Client: My target is a Tsi6 domain-containing protein from Polyangiaceae. The site mixes greasy and charged side chains across helices and loops, so how can a nanobody cover the former without leaving the latter unpaired?

The target sequence is MARPLIASREEFFRMLAETSAELDDLVKREPTHPCWRGIQEQLRAMTFWSAQGDPTPEQQGRINIGLIVVRELEPAETPELADLNSRLHLLNYAWRYWPPGK

My starting nanobody is QVQLVESGGGSAQPGGSLRLSCAVSGSTSNIIVMGWFRQAPGKQRELVARIFRGATYINYADSVKGRFTISRDNGWNTVYLQSNSLKPEDSAVYYCNVLGVDRESLEGEDYWGQGTQVTVSS

Predicted structure:
């Protein structure tokens, strides 16, 4: 069965860009937070690699945002952070099971 | 395990409305996003709307924006799709879908309902 939760490269890119912008703001507002900069860097890497085409298995293995969320960011303190955590999980999932098969 | 039961499908006239419901039961703590997909005969299944766990981030397909509204109750027990201003091209089987992430393995598990038919007369 296809995994249609992110249905296209364009949808992935849109969600990634929105989430990355949110992380940029979080790093600015909370520069000493133990997780935001690390997550920001991984989102930026995903942006760069997905713009180049399909990620390689090595590039897929370099992303562990899901683990950071589970270990450090759950439970979320607000509905907005809960949705951020869920988007991070969805992006991590899409990256791990990169579906834009050709 | 998560179980999904859709209801609310049926026939409508153009310009009419239907409210779809999806009852969600079982182990819901791992759920991160819930949504509705649809599939018309001969077409690929497509996203209609989805709502993330905190209910502050929602996505709609362009074809339904302004006409359809997704919502959920506070317990994640029911997700709704209010489908207004229906058109014949909205005719499809509508599937409720949830994605969960196992917190231990980080594996994703998606669950699908059996589907409910929406038919809008031409």
């Amino acid at each position: 069965m296809a995994r249609p939760l992110i249905a296209s490269r364009e949808e992935f890119f849109r969600m990634l860009a929105e989430t990355s912008a949110e992380l940029d703001d979080l790093v600015k507002r909370e520069p000493t937070h133990p997780c935001w900069r690390g997550i920001q860097e991984q989102l930026r890497a995903m942006t760069f690699w997905s713009a180049q085409g399909d990620p390689t298995p090595e590039q897929q293995g370099r992303i562990n945002i899901g683990l950071i969320v589970v270990r450090e960011l759950e439970p979320a303190e607000t509905p907005e952070l809960a949705d951020l955590n869920s988007r991070l999980h969805l992006l991590n999932y899409a990256w791990r099971y990169w579906p834009p098969g050709k | 395990q998560v179980q999904l039961v859709e209801s609310g499908g049926g026939s409508a006239q153009p310009g009419g409305s239907l409210r779809l419901s999806c009852a969600v039961s079982g182990s819901t703590s791992n759920i991160i996003v819930m949504g509705w997909f649809r599939q018309a005969p001969g077409k690929q299944r497509e996203l209609v709307a989805r709502i993330f766990r905190g209910a502050t981030y929602i996505n709609y397909a362009d074809s339904v924006k302004g006409r359809f509204t997704i919502s959920r109750d506070n317990g994640w027990n029911t997700v709704y799709l209010q489908s207004n201003s229906l058109k014949p091209e909205d005719s499809a089987v509508y599937y409720c879908n949830v994605l969960g992430v196992d917190r231990e393995s980080l594996e994703g598990e998606d669950y699908w309902g059996q589907g409910t038919q929406v038919t809008v007369s031409s």

Consultant: We can compare each substitution with the baseline, the best design so far, numbering sequentially along each chain rather than by an antibody scheme. Every structure and outcome here is computed, and none has been checked by experiment.

Client: What does the first round, F to K at binder position 52 in CDR2, do?

Consultant: It ranks far lower. F52 lies against target M15, D83, S86, R87 and L90, whereas the lysine variant has no reliable pose. A flexible, charged chain is probably a poor replacement for a ring on this partly greasy surface.

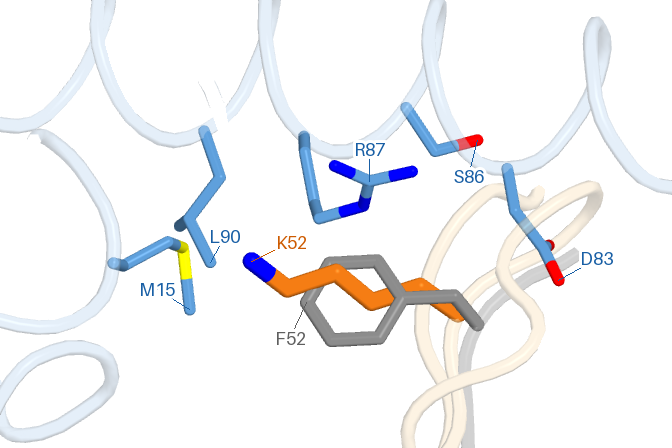
F to K at position 52, overlaid on the earlier pose near target M15, R87 and L90, with the old side chain gray, the new orange and target residues blue. The close-ups each come from a single predicted structure, whose polar contacts are dashed; the text counts only contacts that most of the models share.

Client: And G to W at position 54, also in CDR2?

Consultant: Predicted affinity decreases sharply. The G54 backbone hydrogen-bonds to target D83, and with tryptophan no convincing complex emerges. Such a close approach may leave no room for an indole.

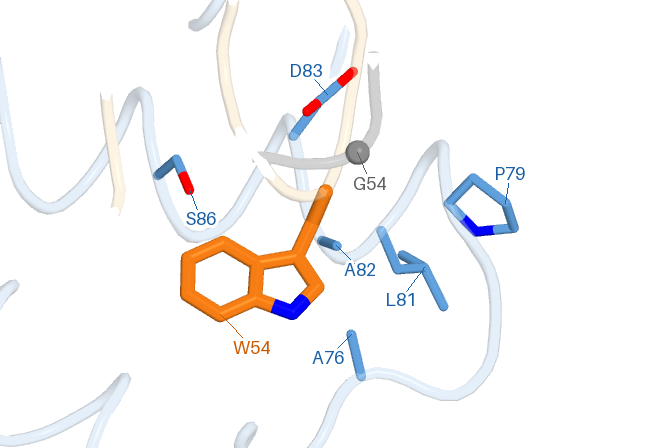
G to W at position 54, overlaid on the earlier pose near target P79, A82 and D83.

Client: What about Y to M at position 57 in CDR2, with S to K at position 105 in CDR3?

Consultant: The pair underperforms in silico. Methionine keeps the backbone bond to target D83 and touches R87, but lacks tyrosine's hydrogen bond to E18. Binder R53 also loses its bond to D83. Position 105 makes no lasting contact either way, though neither substitution can be blamed individually.

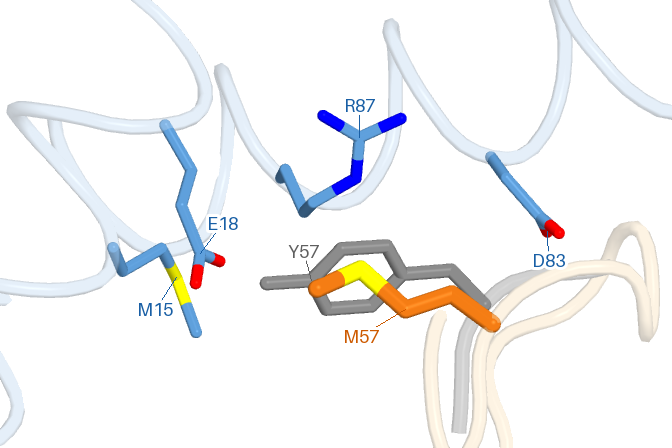
Y to M at position 57, with target E18, D83 and R87.

Client: How does G to F at position 54 fare?

Consultant: It is a large predicted loss. The placement becomes uncertain, suggesting that a smaller ring still crowds glycine's approach to target D83.

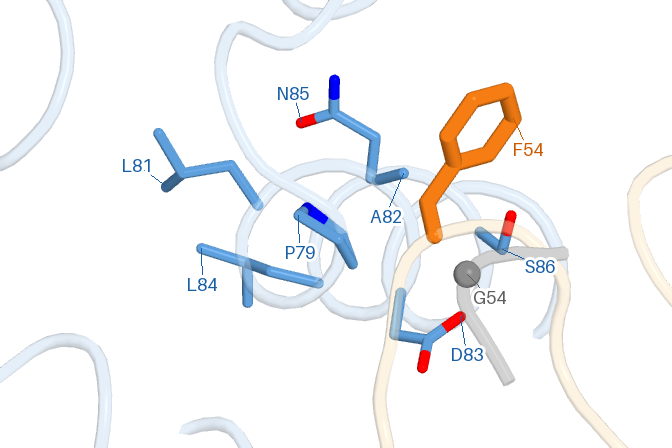
G to F at position 54, overlaid on the earlier pose near target A82, D83 and S86.

Client: Suppose we take G to P at position 54 and S to D at position 105?

Consultant: That ranks much lower, with no dependable pose. Proline has no backbone NH to offer target D83 and restricts the loop's shape, a plausible cause, although the aspartate may contribute.

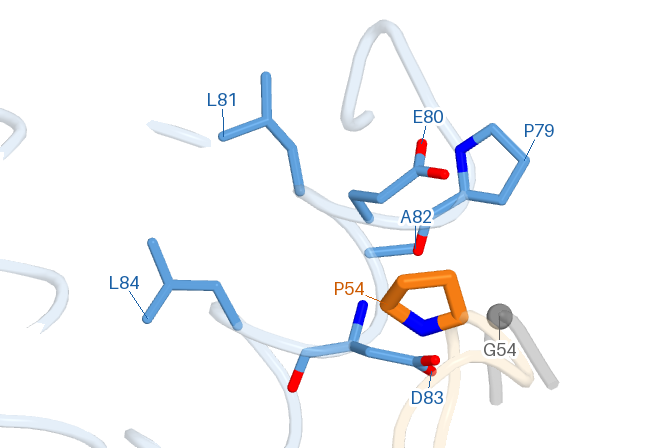
G to P at position 54, overlaid on the earlier pose near target P79 and D83.

Client: Next is G to E at position 54 with T to K at position 56.

Consultant: These are predicted to weaken binding greatly. Binder T56 normally touches target P79 and E80 and bonds to D83 through both backbone and side chain. The variant's pose is unreliable, but glutamate could bring both bulk and repulsion near D83.

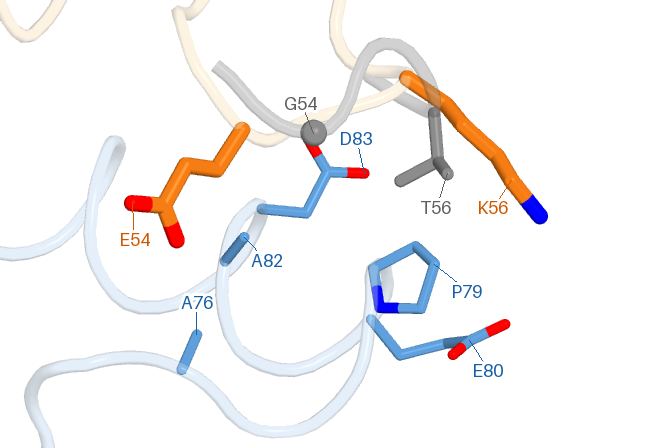
G to E at position 54 and T to K at position 56, with target P79, E80 and D83.

Client: And T to S at position 56 with Y to L at position 57?

Consultant: Predicted affinity falls steeply, and no trustworthy pose remains. Serine drops a methyl near target P79 and E80, while leucine cannot hydrogen-bond to E18. Either could matter.

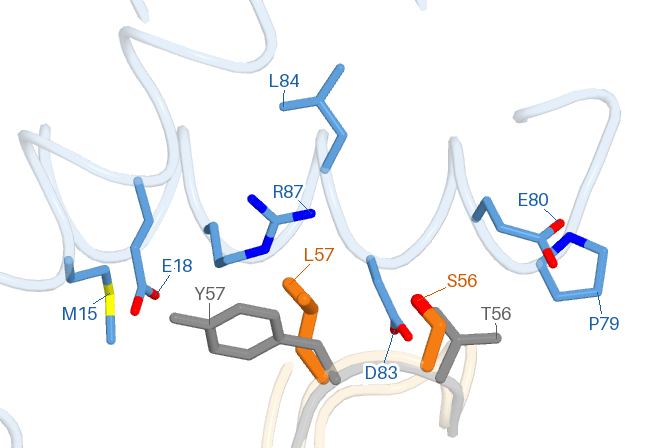
T to S at position 56 and Y to L at position 57, overlaid on the earlier pose near target E18, P79 and D83.

Client: What happens with G to K at position 54?

Consultant: It underperforms badly in silico, again without a settled pose. Even a charge complementary to target D83 cannot replace glycine, which points to space or backbone shape as the constraint.

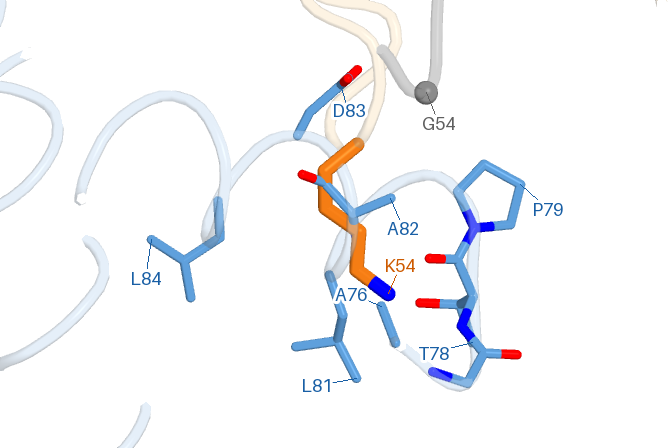
G to K at position 54, overlaid on the earlier pose near target P79, A82 and D83.

Client: How about V to I at position 33 in CDR1, with D to P at position 110 in CDR3?

Consultant: This is a predicted gain, and it becomes the baseline. Isoleucine reaches target L90, where valine had no stable contact. Proline rests on target L5 and Y93, whereas aspartate only grazed R3 and Y93. Binder R50 and L99 also meet L90. Together, the added hydrophobic contacts seem to outweigh binder L106 losing its bond to target R96, and binder R45 nearing the like-charged target R3.

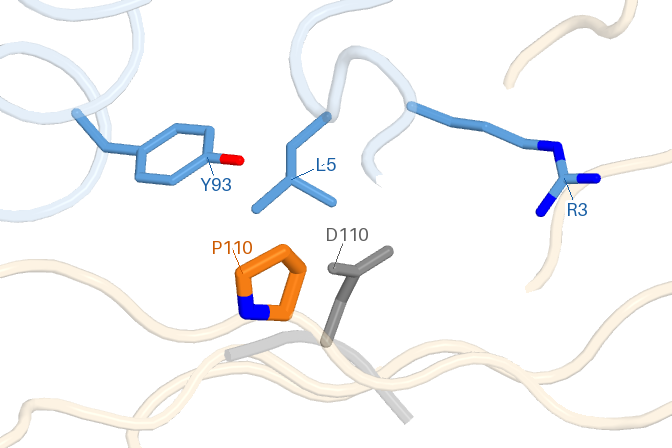
D to P at position 110, with target R3, L5 and Y93.

Client: Then I to V at position 32 in CDR1?

Consultant: It ranks higher and is carried forward too. Valine keeps the backbone bond to target S86 and the packing against S86 and H89, while binder T56 loses touch with target E80. The contacts do not explain the improvement.

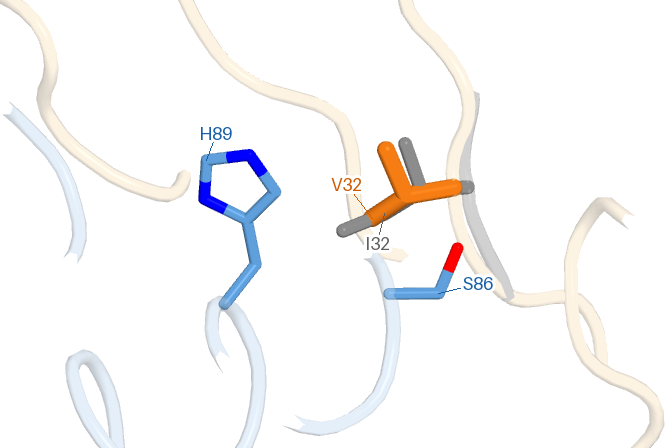
I to V at position 32, with target S86 and H89.

Client: What of L to W at position 99 and R to K at position 103, both in CDR3?

Consultant: Predicted affinity decreases. Tryptophan covers target L5, L90 and Y93 as leucine does, and lysine keeps the salt bridge to E74 while adding V70. However, binder V32 loses its S86 bond and H89 contact, and I33 leaves L90. The larger ring may displace CDR1, though this round cannot separate the substitutions.

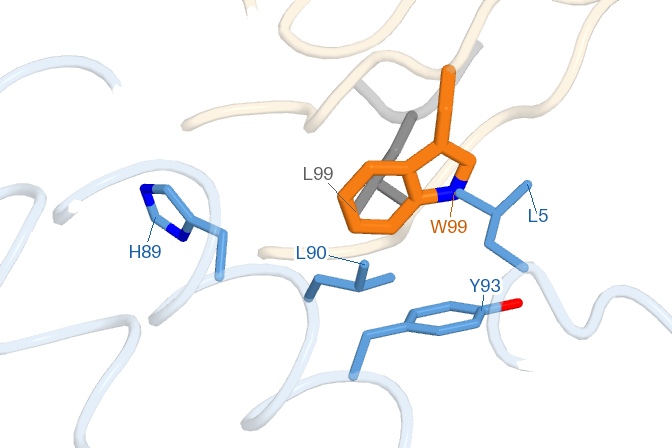
L to W at position 99, with target L5, H89, L90 and Y93.

Client: And R to F at position 50 in CDR2?

Consultant: The predicted loss is large, leaving no credible pose. Arginine forms a salt bridge with target E11, bonds to the L5 backbone and touches L90. Phenylalanine can supply neither polar link, which probably explains it.

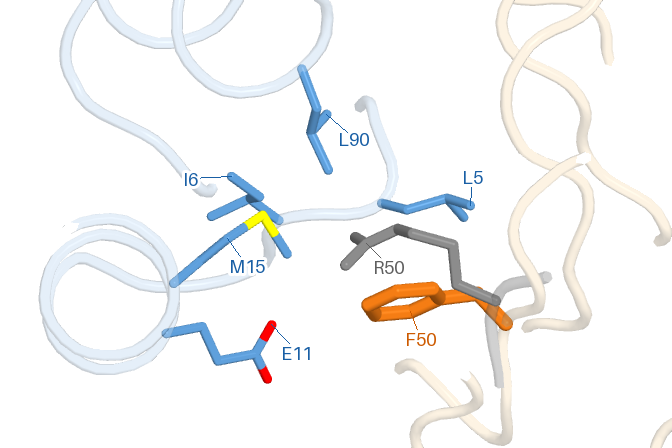
R to F at position 50, with target L5, E11 and L90.

Client: Where does R to P at position 103 land?

Consultant: It ranks about level, so the baseline stays. Proline gives up the salt bridge to target E74 and makes no persistent contact itself. That bridge may be worth little, or be offset by new contacts, binder I33 with target S86 and binder Q44 with target K102.

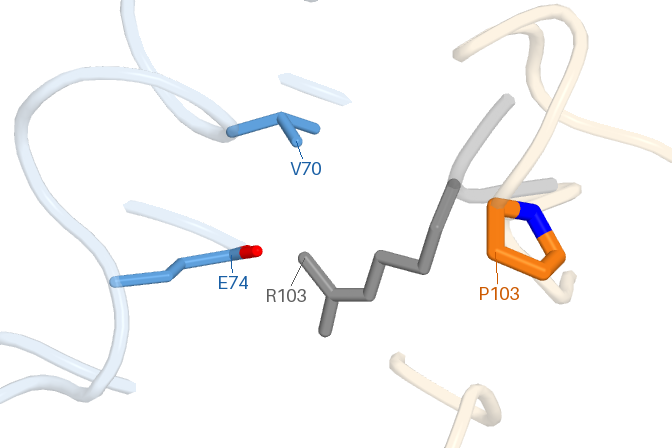
R to P at position 103, with target V70 and E74.

Client: What about A to G at position 55 in CDR2, with G to A at position 108 in CDR3?

Consultant: The pair outperforms in silico and becomes the baseline. G55 keeps the backbone bond to target D83, and A108 only brushes H89 and Y93. Binder I33 gains target S86, but other contacts go, including binder R53's bond to D83. Glycine might ease the CDR2 turn, but the contacts give no clear reason and neither substitution is isolated.

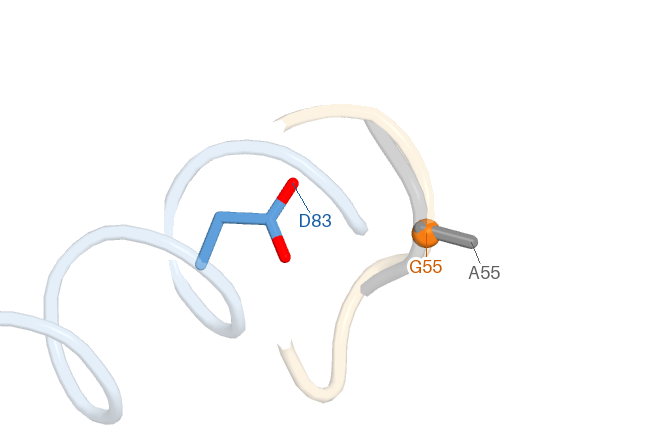
A to G at position 55, with target D83.

Client: And R to H at position 50 with L to M at position 106 in CDR3?

Consultant: They are predicted to weaken binding. Methionine sits on target L67 and V70 just as leucine does. The shorter histidine loses the links to E11 and L5 and hardly reaches L90, making it the likelier cause, as the phenylalanine result also suggests.

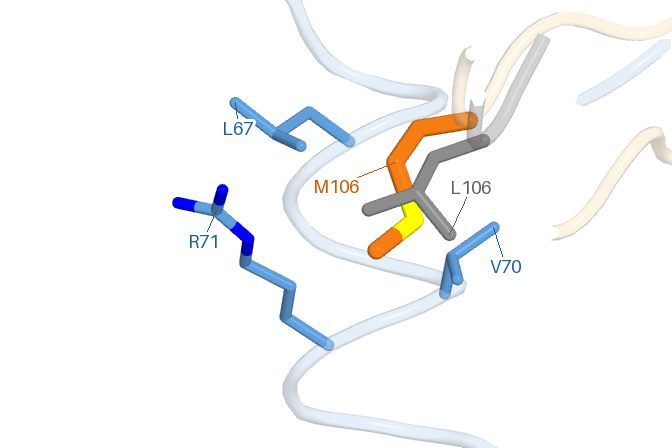
L to M at position 106, with target L67, V70 and R71.

Client: How does G to N at position 54 do?

Consultant: It ranks far lower. Asparagine retains the backbone bond to target D83 and adds contact with P79, but binder G55 loses its own D83 bond. Even a modest side chain appears to disturb this turn.

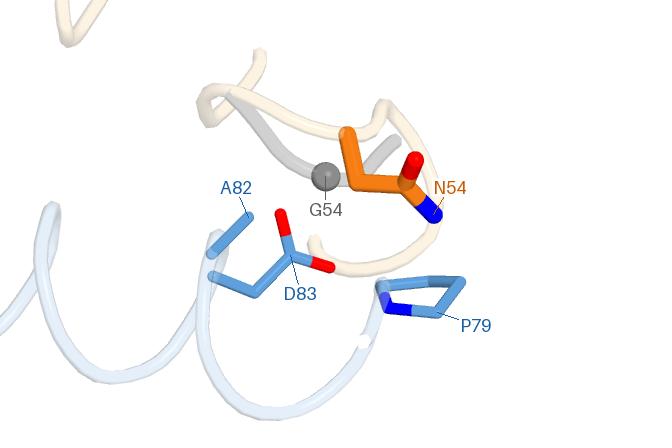
G to N at position 54, with target P79, A82 and D83.

Client: And T to K at position 56 with Y to N at position 57?

Consultant: Predicted affinity is essentially unchanged, and the baseline stands. Both backbone bonds to target D83 survive. Threonine's side-chain bond and tyrosine's contacts with E18 and R87 disappear, perhaps balanced by lysine lying along P79 and E80 and by extra CDR3 packing on target H89 and R96. Neither original side chain looks indispensable here.

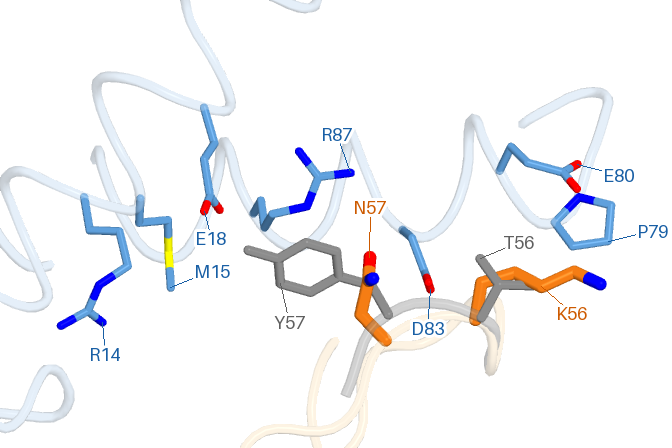
T to K at position 56 and Y to N at position 57, with target E18, P79, E80 and D83.

Client: Which design comes out best overall?

Consultant: The one carrying I to V at position 32, V to I at position 33, A to G at position 55, G to A at position 108 and D to P at position 110. It ranks far higher than the start, with a confidently predicted interface.

Its sequence is QVQLVESGGGSAQPGGSLRLSCAVSGSTSNIVIMGWFRQAPGKQRELVARIFRGGTYINYADSVKGRFTISRDNGWNTVYLQSNSLKPEDSAVYYCNVLGVDRESLEAEPYWGQGTQVTVSS

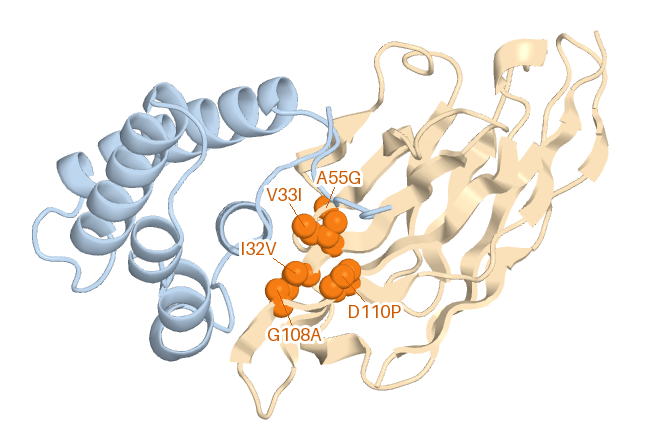
The final complex, with the target pale blue, the binder pale orange and the side chains that differ from the start as orange spheres.

Client: So what does this target want from a binder?

Consultant: The predictions favor a CDR2 turn whose backbone, at binder positions 54 to 57, hydrogen-bonds to target D83, with glycine at 54. Beside it they favor aromatic F52 against target R87 and L90, and R50 reaching target E11 and the L5 backbone.

Around that core they favor moderately sized nonpolar side chains: binder V32 on target S86 and H89, I33 and L99 on L90, and P110 on L5 and Y93. Binder L106 on target L67 and V70 and the E107 salt bridge to R96 complete the modelled interface, though their value is not isolated.

Positions 56, 57 and 103 allow some variation, but the pairs containing methionine or leucine at 57, or tryptophan at 99, rank lower. Above all, the predictions argue against a side chain at 54, lysine at 52, and giving up arginine at 50.